# Editing a minibinder against a DinB-like protein

A phenylalanine stands out from a hydrophobic stretch of helix on the target, a DinB-like domain-containing protein, with a methionine beside it and a lysine one turn away. A helical minibinder of 74 residues is modelled against this surface. All structures and outcomes here come from computation, with nothing measured in a lab.

Target sequence: MSTGKDYKKIQQIVLAYQNKLKELEEDRFLETPAIGGWSYSEVYFHIFDSSILSLKQLTCAITGQGEQKPTAFIVKLILFMGSLPPGRKYKAPKRLVERLKKISKTEAVALMDDFVKQLEKDALLLPNADKGLKMPHPRFGYLNAFQWLRFIRIHLNHHLQQLHRIDQSYLR

Starting binder: SFKGLSPREAAMLIAFQLRAIDKMAAIAQKRGDRPLYDKVMRVKGKVEANPKDPVVQAQNEAVTDRVIAAIEAD

Modelled complex:
Amino acid sequence: MSTGKDYKKIQQIVLAYQNKLKELEEDRFLETPAIGGWSYSEVYFHIFDSSILSLKQLTCAITGQGEQKPTAFIVKLILFMGSLPPGRKYKAPKRLVERLKKISKTEAVALMDDFVKQLEKDALLLPNADKGLKMPHPRFGYLNAFQWLRFIRIHLNHHLQQLHRIDQSYLR
Amino acid sequence: SFKGLSPREAAMLIAFQLRAIDKMAAIAQKRGDRPLYDKVMRVKGKVEANPKDPVVQAQNEAVTDRVIAAIEAD
């Protein structure tokens, strides 16, 4: 996998989140949309909170804490396709719903900064990471550091599209 | 693995694999990598003919790994 490509795309996606955040007034950021679903605030909390947790697994894989485990063929295909297999319906996992909360714009900036700081540290070590050393994902099983980075990119982009759908709900 | 999959689940997995193979072929073609394109297309034919065969599945995984490695080299 192209580490430089995924890292560059993550930087671009995070910049999009940062610019979007600057555009939003605090009351609009916190507001639950009339159509229902998550506020912008809840999306920002979810994606950066979950991405920091994913980075902890990536960091462990880079620093030699991973295990020598295979990655299933289907998971390699999922990461290659950049999406989950069709015909699956996703609801937010119960544990993620329990974590979900509204945060201020200031708290969202702090989460994004924490994510970027850790990602930058890991990016320095990532080119030399052992592809054989893997850390578990609850759903996808064991992923090496490069596969974790690809997952983080895919997940960030997924929720960026969710923000666009919230935008559409206000434009009519 | 197709073990423990319903017929519907197996069909969905085969369809997903064929869509991935089509993407691999497009990537090989765009890169001008004729040997890789030909290998991907041979695997496509084998998956279409005998999708659950463990040898065919291993060949599909091998070509998938090759395409992923080619992308990583860029």

Binder helix 1 lies along target Leu77, Phe80 and Met81, while helix 3 meets target Phe73 and Lys76. Each round edits the parent sequence, meaning the best binder so far. Residues belong to the binder unless marked as the target's.

## Round 1

What does Phe16Leu/Arg19Lys/Glu61Tyr do?

Result: The modelled interface is about as good as before. On helix 1, Phe16 spans target Ile74, Leu77, Ile78, Met81, Pro85 and Pro86, whereas leucine reaches only Leu77 and Met81. Lys19 gives up arginine's contact with target Pro86. On helix 3, Tyr61 keeps target Phe73 but loses the salt bridge to Lys76. These losses cost surprisingly little, and the parent stays.

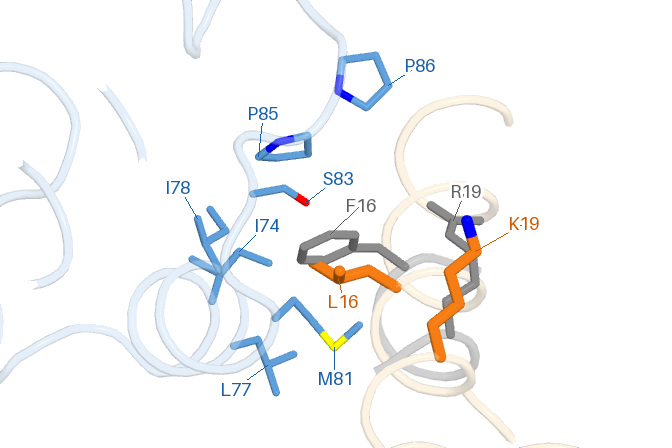
Phe16Leu/Arg19Lys near target Leu77, Met81 and Pro86, with old side chains gray, new ones orange and target residues blue. Here and below, any dashes link polar atoms that lie close in one sampled model; the description keeps to bonds found in a majority of the models.

## Round 2

How does Ala20Met fare?

Result: It is predicted to be tolerated, without displacing the parent. Ala20, on helix 1, sits against target Phe80 and Met81. Methionine also reaches target Phe73 and Leu77, but Lys23 loses its hydrogen bond to the target's Phe80 backbone. Gain and loss may cancel.

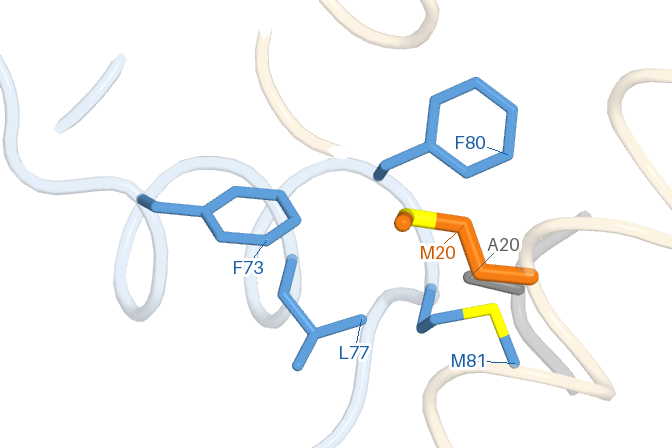
Ala20Met with target Phe73, Leu77, Phe80 and Met81.

## Round 3

What follows from Gln17Ile/Asn60Val/Asp65Lys?

Result: Predicted binding hardly changes, so the parent is kept. Ile17 only grazes target Leu77, which glutamine rests against, and Val60 retains the contact with target Phe73. On helix 3, Lys65 replaces a salt bridge to target Lys76 with a nearby like charge, suggesting that this bridge is dispensable here.

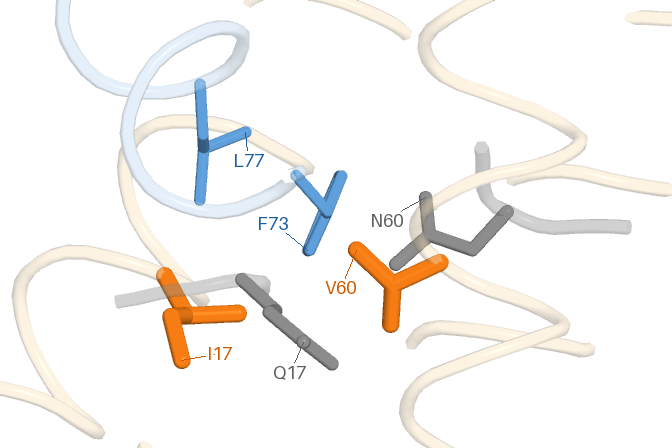
Gln17Ile/Asn60Val with target Phe73 and Leu77.

## Round 4

What is the effect of Phe16His/Asp65Pro/Ile68Phe?

Result: The combination is predicted to be severely damaging. The model cannot place this binder reliably, so its contacts are unknown. Proline may distort helix 3, and phenylalanine adds bulk where Ile68 just brushes target Lys76 and Phe80. Neither these edits nor His16 can be blamed individually.

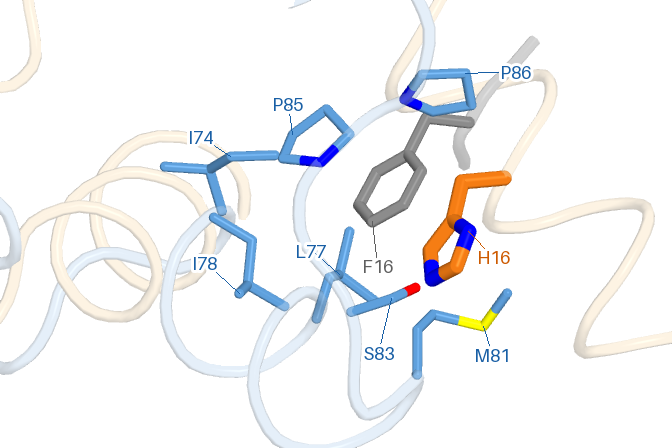
Phe16His, laid onto the parent's pose, near target Leu77, Ile78 and Met81.

## Round 5

What happens with Ala20Lys?

Result: This variant is expected to be a weaker binder. Lysine reaches the same target residues as methionine does, and Lys23 again loses its hydrogen bond. This time, though, a charge enters a hydrophobic patch, which plausibly explains the difference. Val67 also loses contact with target Phe80.

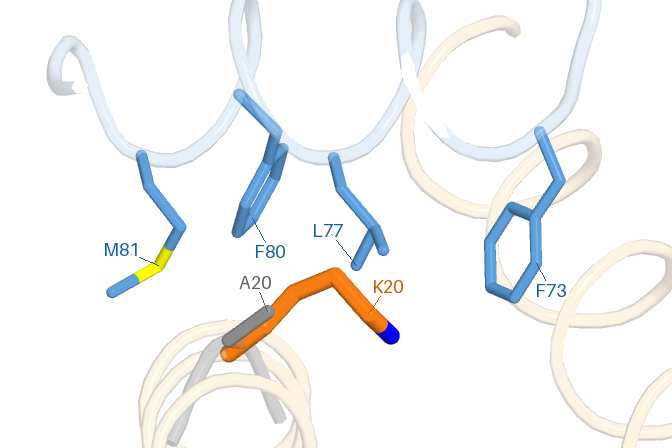
Ala20Lys with target Phe73, Leu77, Phe80 and Met81.

## Round 6

How does the interface respond to Asn60Ala?

Result: The modelled interface improves, and Ala60 enters the parent sequence. Both side chains touch target Phe73 from helix 3, so the contacts alone do not explain the gain. Alanine favors helices and puts a methyl group against the ring in place of a polar amide, either of which may help.

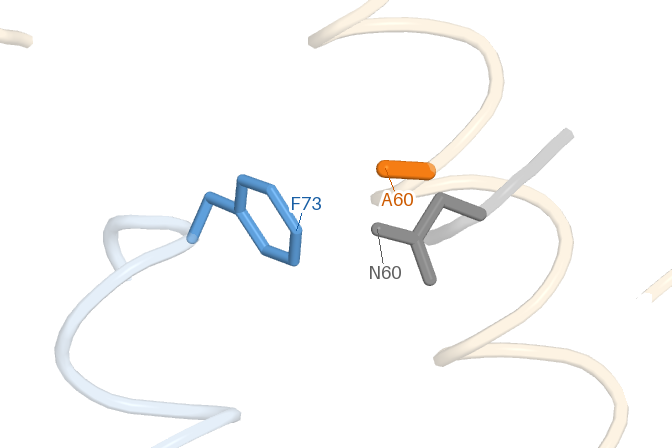
Asn60Ala beside target Phe73.

## Round 7

What comes of Arg19Leu/Ala20Val/Glu61Leu?

Result: The modelled interface deteriorates sharply. Position 19 still only skims target Met81, and Val20 adds a contact with target Leu77. However, Leu61 cannot form the salt bridge to target Lys76, Lys23 loses its hydrogen bond, and Ala60 and Thr64 leave target Phe73. Branched valine may disturb the fit, though it is not tested alone.

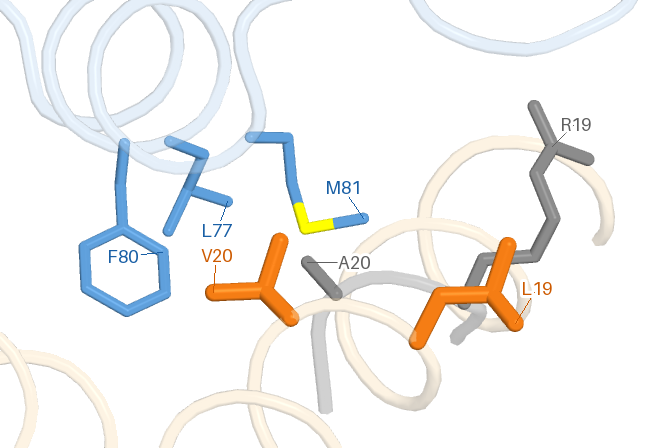
Ala20Val/Arg19Leu with target Leu77, Phe80 and Met81.

## Round 8

How does Lys23His/Met24Lys/Thr64Val fare?

Result: A much weaker binder is expected, and no dependable pose emerges. In the parent, Lys23 and Met24 on helix 1 flank target Phe80, while Thr64 on helix 3 meets target Phe73. Shortening the hydrogen-bond donor or putting a charge beside Phe80 could each be costly.

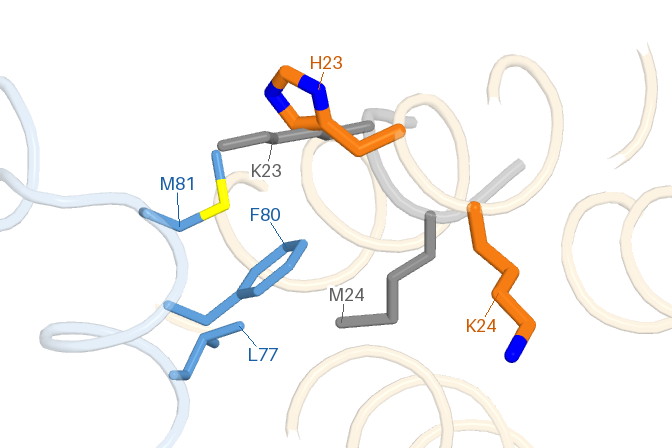
Lys23His/Met24Lys with target Leu77, Phe80 and Met81.

## Round 9

What does Leu13Arg/Phe16Asp/Lys52Glu do?

Result: The set is predicted to be advantageous, and all three edits are carried forward. Asp16 gives up phenylalanine's hydrophobic contacts except target Pro85, and forms a salt bridge with Arg88 in the same target loop. On helix 1, Arg13 touches target Ile74 more lightly than leucine does. Position 52, in a loop, has no lasting target contact either way. The new charge pair may contribute, but its share is unknown.

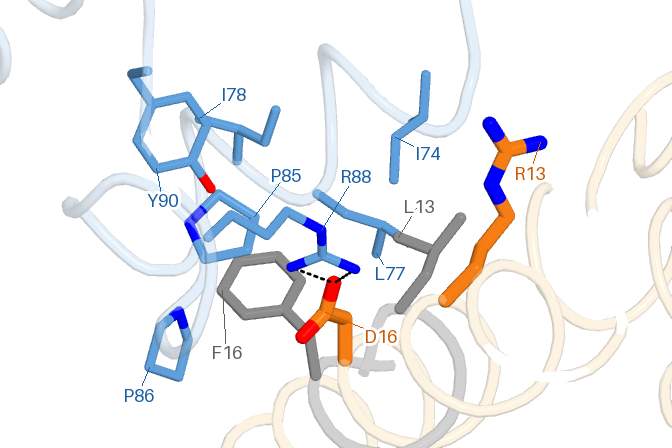
Phe16Asp/Leu13Arg near target Ile74, Pro85 and Arg88.

## Round 10

What follows from Ala20Gly/Lys30Glu/Glu72Met?

Result: These edits are predicted to be highly damaging, leaving the binder's placement uncertain. Glycine removes the methyl group facing target Phe80 and Met81 and may loosen helix 1. Methionine removes the charge that pairs Glu72, at the end of helix 3, with target Lys131. Lys30 has no persistent target contact to lose. The effects cannot be separated.

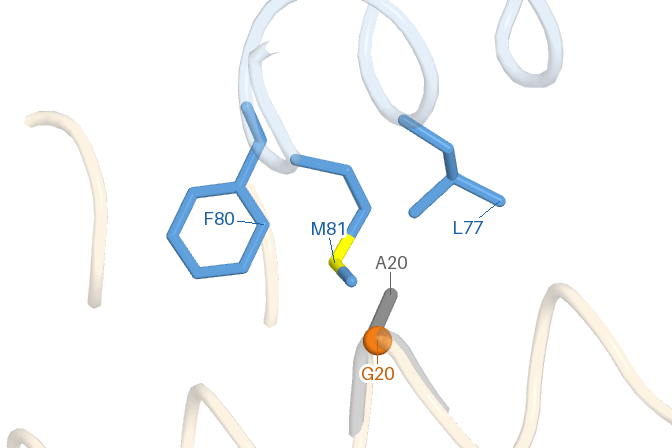
Ala20Gly, laid onto the parent's pose, with target Leu77, Phe80 and Met81.

## Round 11

What is the effect of Asp16His/Ile21Leu/Glu72Met?

Result: A stronger binder is expected, and this becomes the parent sequence. His16 trades the salt bridge to target Arg88 for packing against target Leu77, Ile78 and Met81. Met72 makes a similar exchange, from target Lys131 to Phe146. Position 21, on helix 1, remains without regular target contact. Added nonpolar packing may account for the gain. His16 and Met72 also appear in rounds 4 and 10, a reminder that a poor combination need not rule out each member.

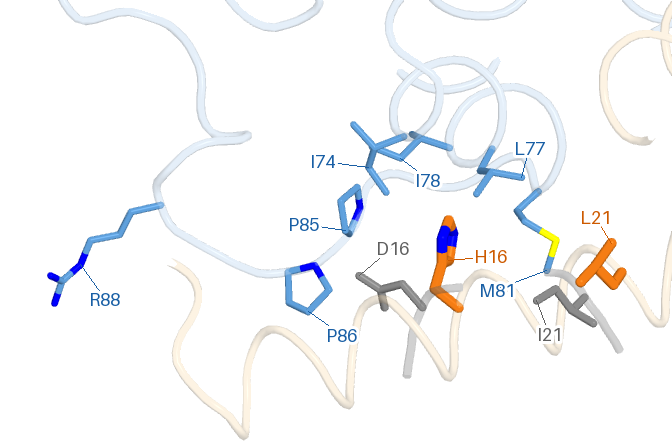
Asp16His/Ile21Leu near target Leu77, Ile78, Met81 and Arg88.

## Round 12

What happens with Ala20Leu?

Result: The modelled interface deteriorates badly, and no trustworthy pose is found. The space beside target Phe80 and Met81 may be too tight for a branched side chain. Unbranched methionine, tolerated on an earlier parent, can perhaps bend to fit.

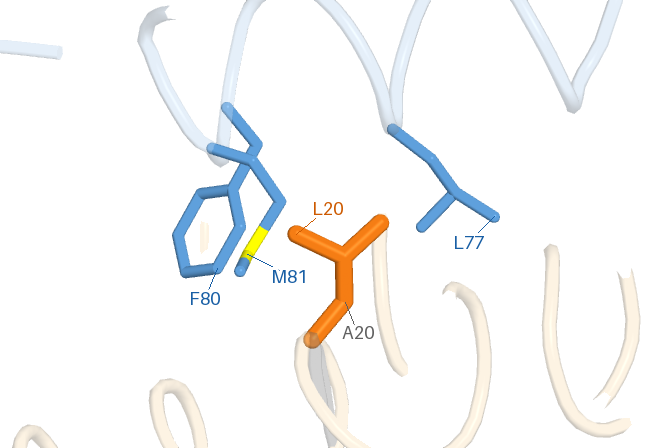
Ala20Leu, laid onto the parent's pose, with target Leu77, Phe80 and Met81.

## Round 13

What comes of Arg13Leu/Glu61Asn/Ile71Phe?

Result: This is expected to be a far weaker binder. Leu13 keeps target Ile74 and removes a like charge near target Lys89, which looks harmless. Asn61 still touches target Phe73 but has only a hydrogen bond to Lys76 in place of the salt bridge. At the end of helix 3, Phe71 loses isoleucine's contact with target Met1, and Met72 leaves target Phe146. Those helix 3 losses may add up.

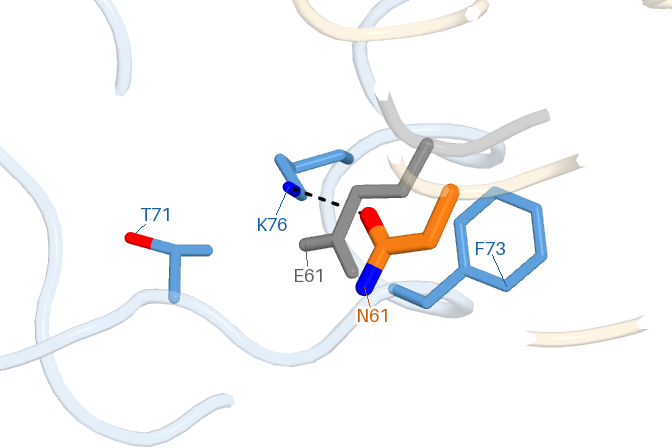
Glu61Asn with target Thr71, Phe73 and Lys76.

## Round 14

How does Lys23Pro/Met24Leu/Ala60Ser fare?

Result: Heavy damage to the interface is predicted. Pro23 and Leu24 still touch target Phe80, and Ser60 still touches target Phe73. However, Lys23's hydrogen bond is gone, Ala20 leaves target Phe80, and His16 leaves target Met81. Proline within helix 1 is a likely, though unproven, cause.

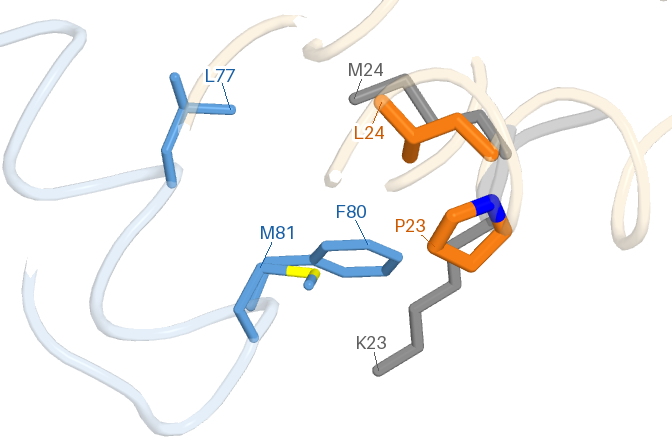
Lys23Pro/Met24Leu with target Leu77, Phe80 and Met81.

## Round 15

What does Ala60Gly do?

Result: Predicted binding becomes much weaker, with no credible pose. The edit deletes the methyl group that meets target Phe73 and makes helix 3 more flexible. Either could matter, so alanine's advantage over asparagine is probably about more than being smaller.

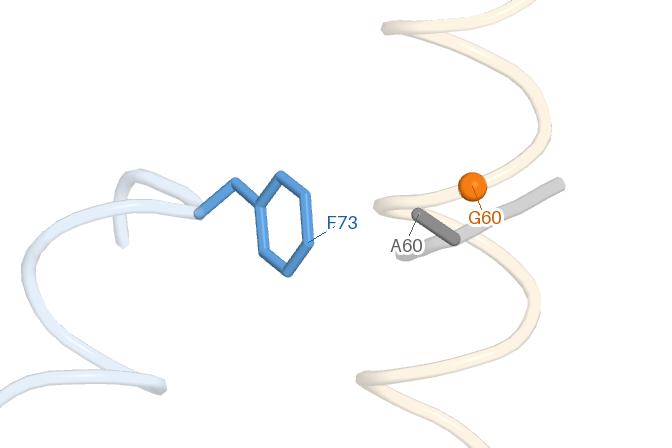
Ala60Gly, laid onto the parent's pose, beside target Phe73.

## Round 16

How does the interface respond to Asp65Leu?

Result: The modelled interface deteriorates greatly, and the pose is unresolved. Leucine cannot form aspartate's salt bridge to target Lys76, but neither can the lysine tolerated in round 3. The position may need a polar side chain, or this parent may depend more on the bridge.

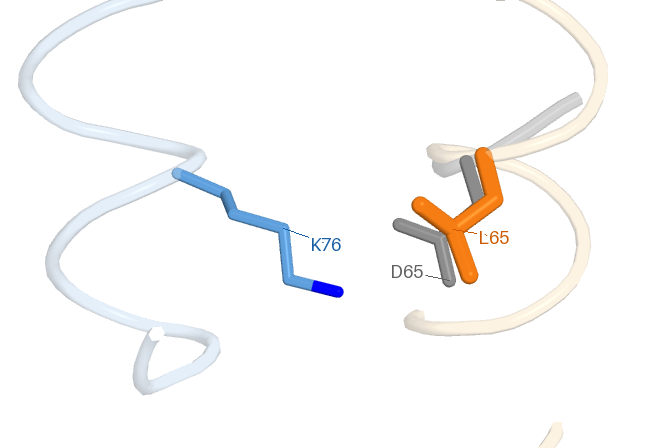
Asp65Leu, laid onto the parent's pose, beside target Lys76.

## Round 17

What follows from Arg19Leu/Glu61Ile/Met72Leu?

Result: The combination is predicted to be very damaging, and the binder has no settled position. Arg19 has only a glancing contact with target Met81 to lose. Ile61 removes the charge facing target Lys76, and Leu72 shortens the side chain that reaches target Phe146. Which matters most is unclear.

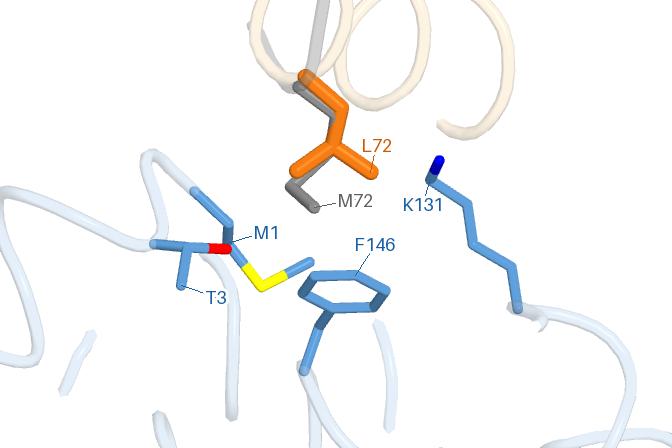
Met72Leu, laid onto the parent's pose, near target Met1, Lys131 and Phe146.

## Round 18

What happens with Ala20His?

Result: A far weaker binder is expected, again without a reliable pose. Histidine brings a rigid, polar ring to the spot where alanine meets target Phe80 and Met81, and it probably cannot fit.

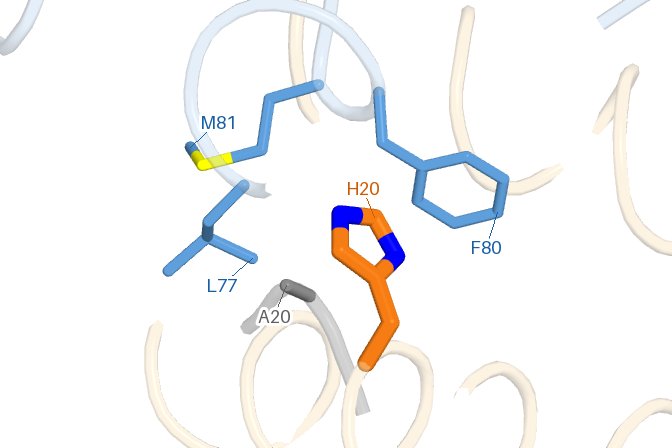
Ala20His with target Leu77, Phe80 and Met81.

## What this target wants

The best design is the round 11 sequence, which differs from the start by Leu13Arg/Phe16His/Ile21Leu/Lys52Glu/Asn60Ala/Glu72Met. Its interface is confidently modelled, and it is expected to be a much stronger binder than the starting design.

Final binder: SFKGLSPREAAMRIAHQLRALDKMAAIAQKRGDRPLYDKVMRVKGKVEANPEDPVVQAQAEAVTDRVIAAIMAD

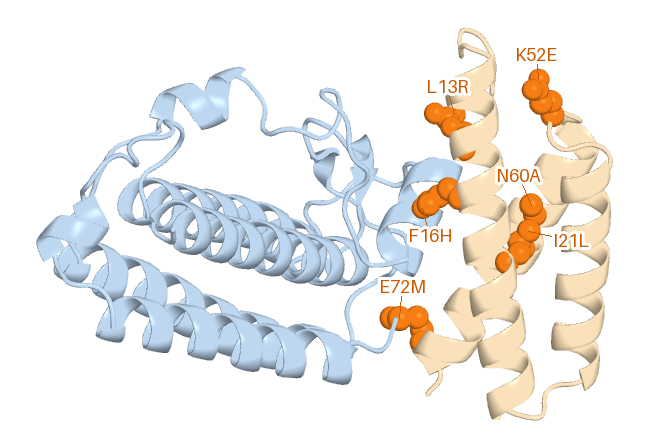
The final complex, with the target pale blue, the binder pale orange and side chains that differ from the start as orange spheres.

On helix 1, the predictions favor alanine at position 20, against target Phe80 and Met81. Methionine is tolerated, while lysine, leucine and histidine are each damaging. Lys23, Met24 and Ile27 complete the packing around target Phe80, with Lys23 also bonding to its backbone, though none is tested alone. Position 16 is more accommodating: histidine against target Leu77, Ile78 and Met81, and aspartate paired with target Arg88, both appear in improved designs.

On helix 3, the predictions favor alanine at position 60, which meets target Phe73 together with Glu61 and Thr64. Glu61 and Asp65 complement target Lys76 and are worth keeping, although each bridge can be lost in some combinations. Met72 offers a nonpolar contact with target Phe146, but its benefit is not isolated.

The predictions argue against branched, ring-bearing or charged side chains at position 20, glycine at 60 and leucine at 65. Proline within either contacting helix also appears only in designs predicted to be much weaker.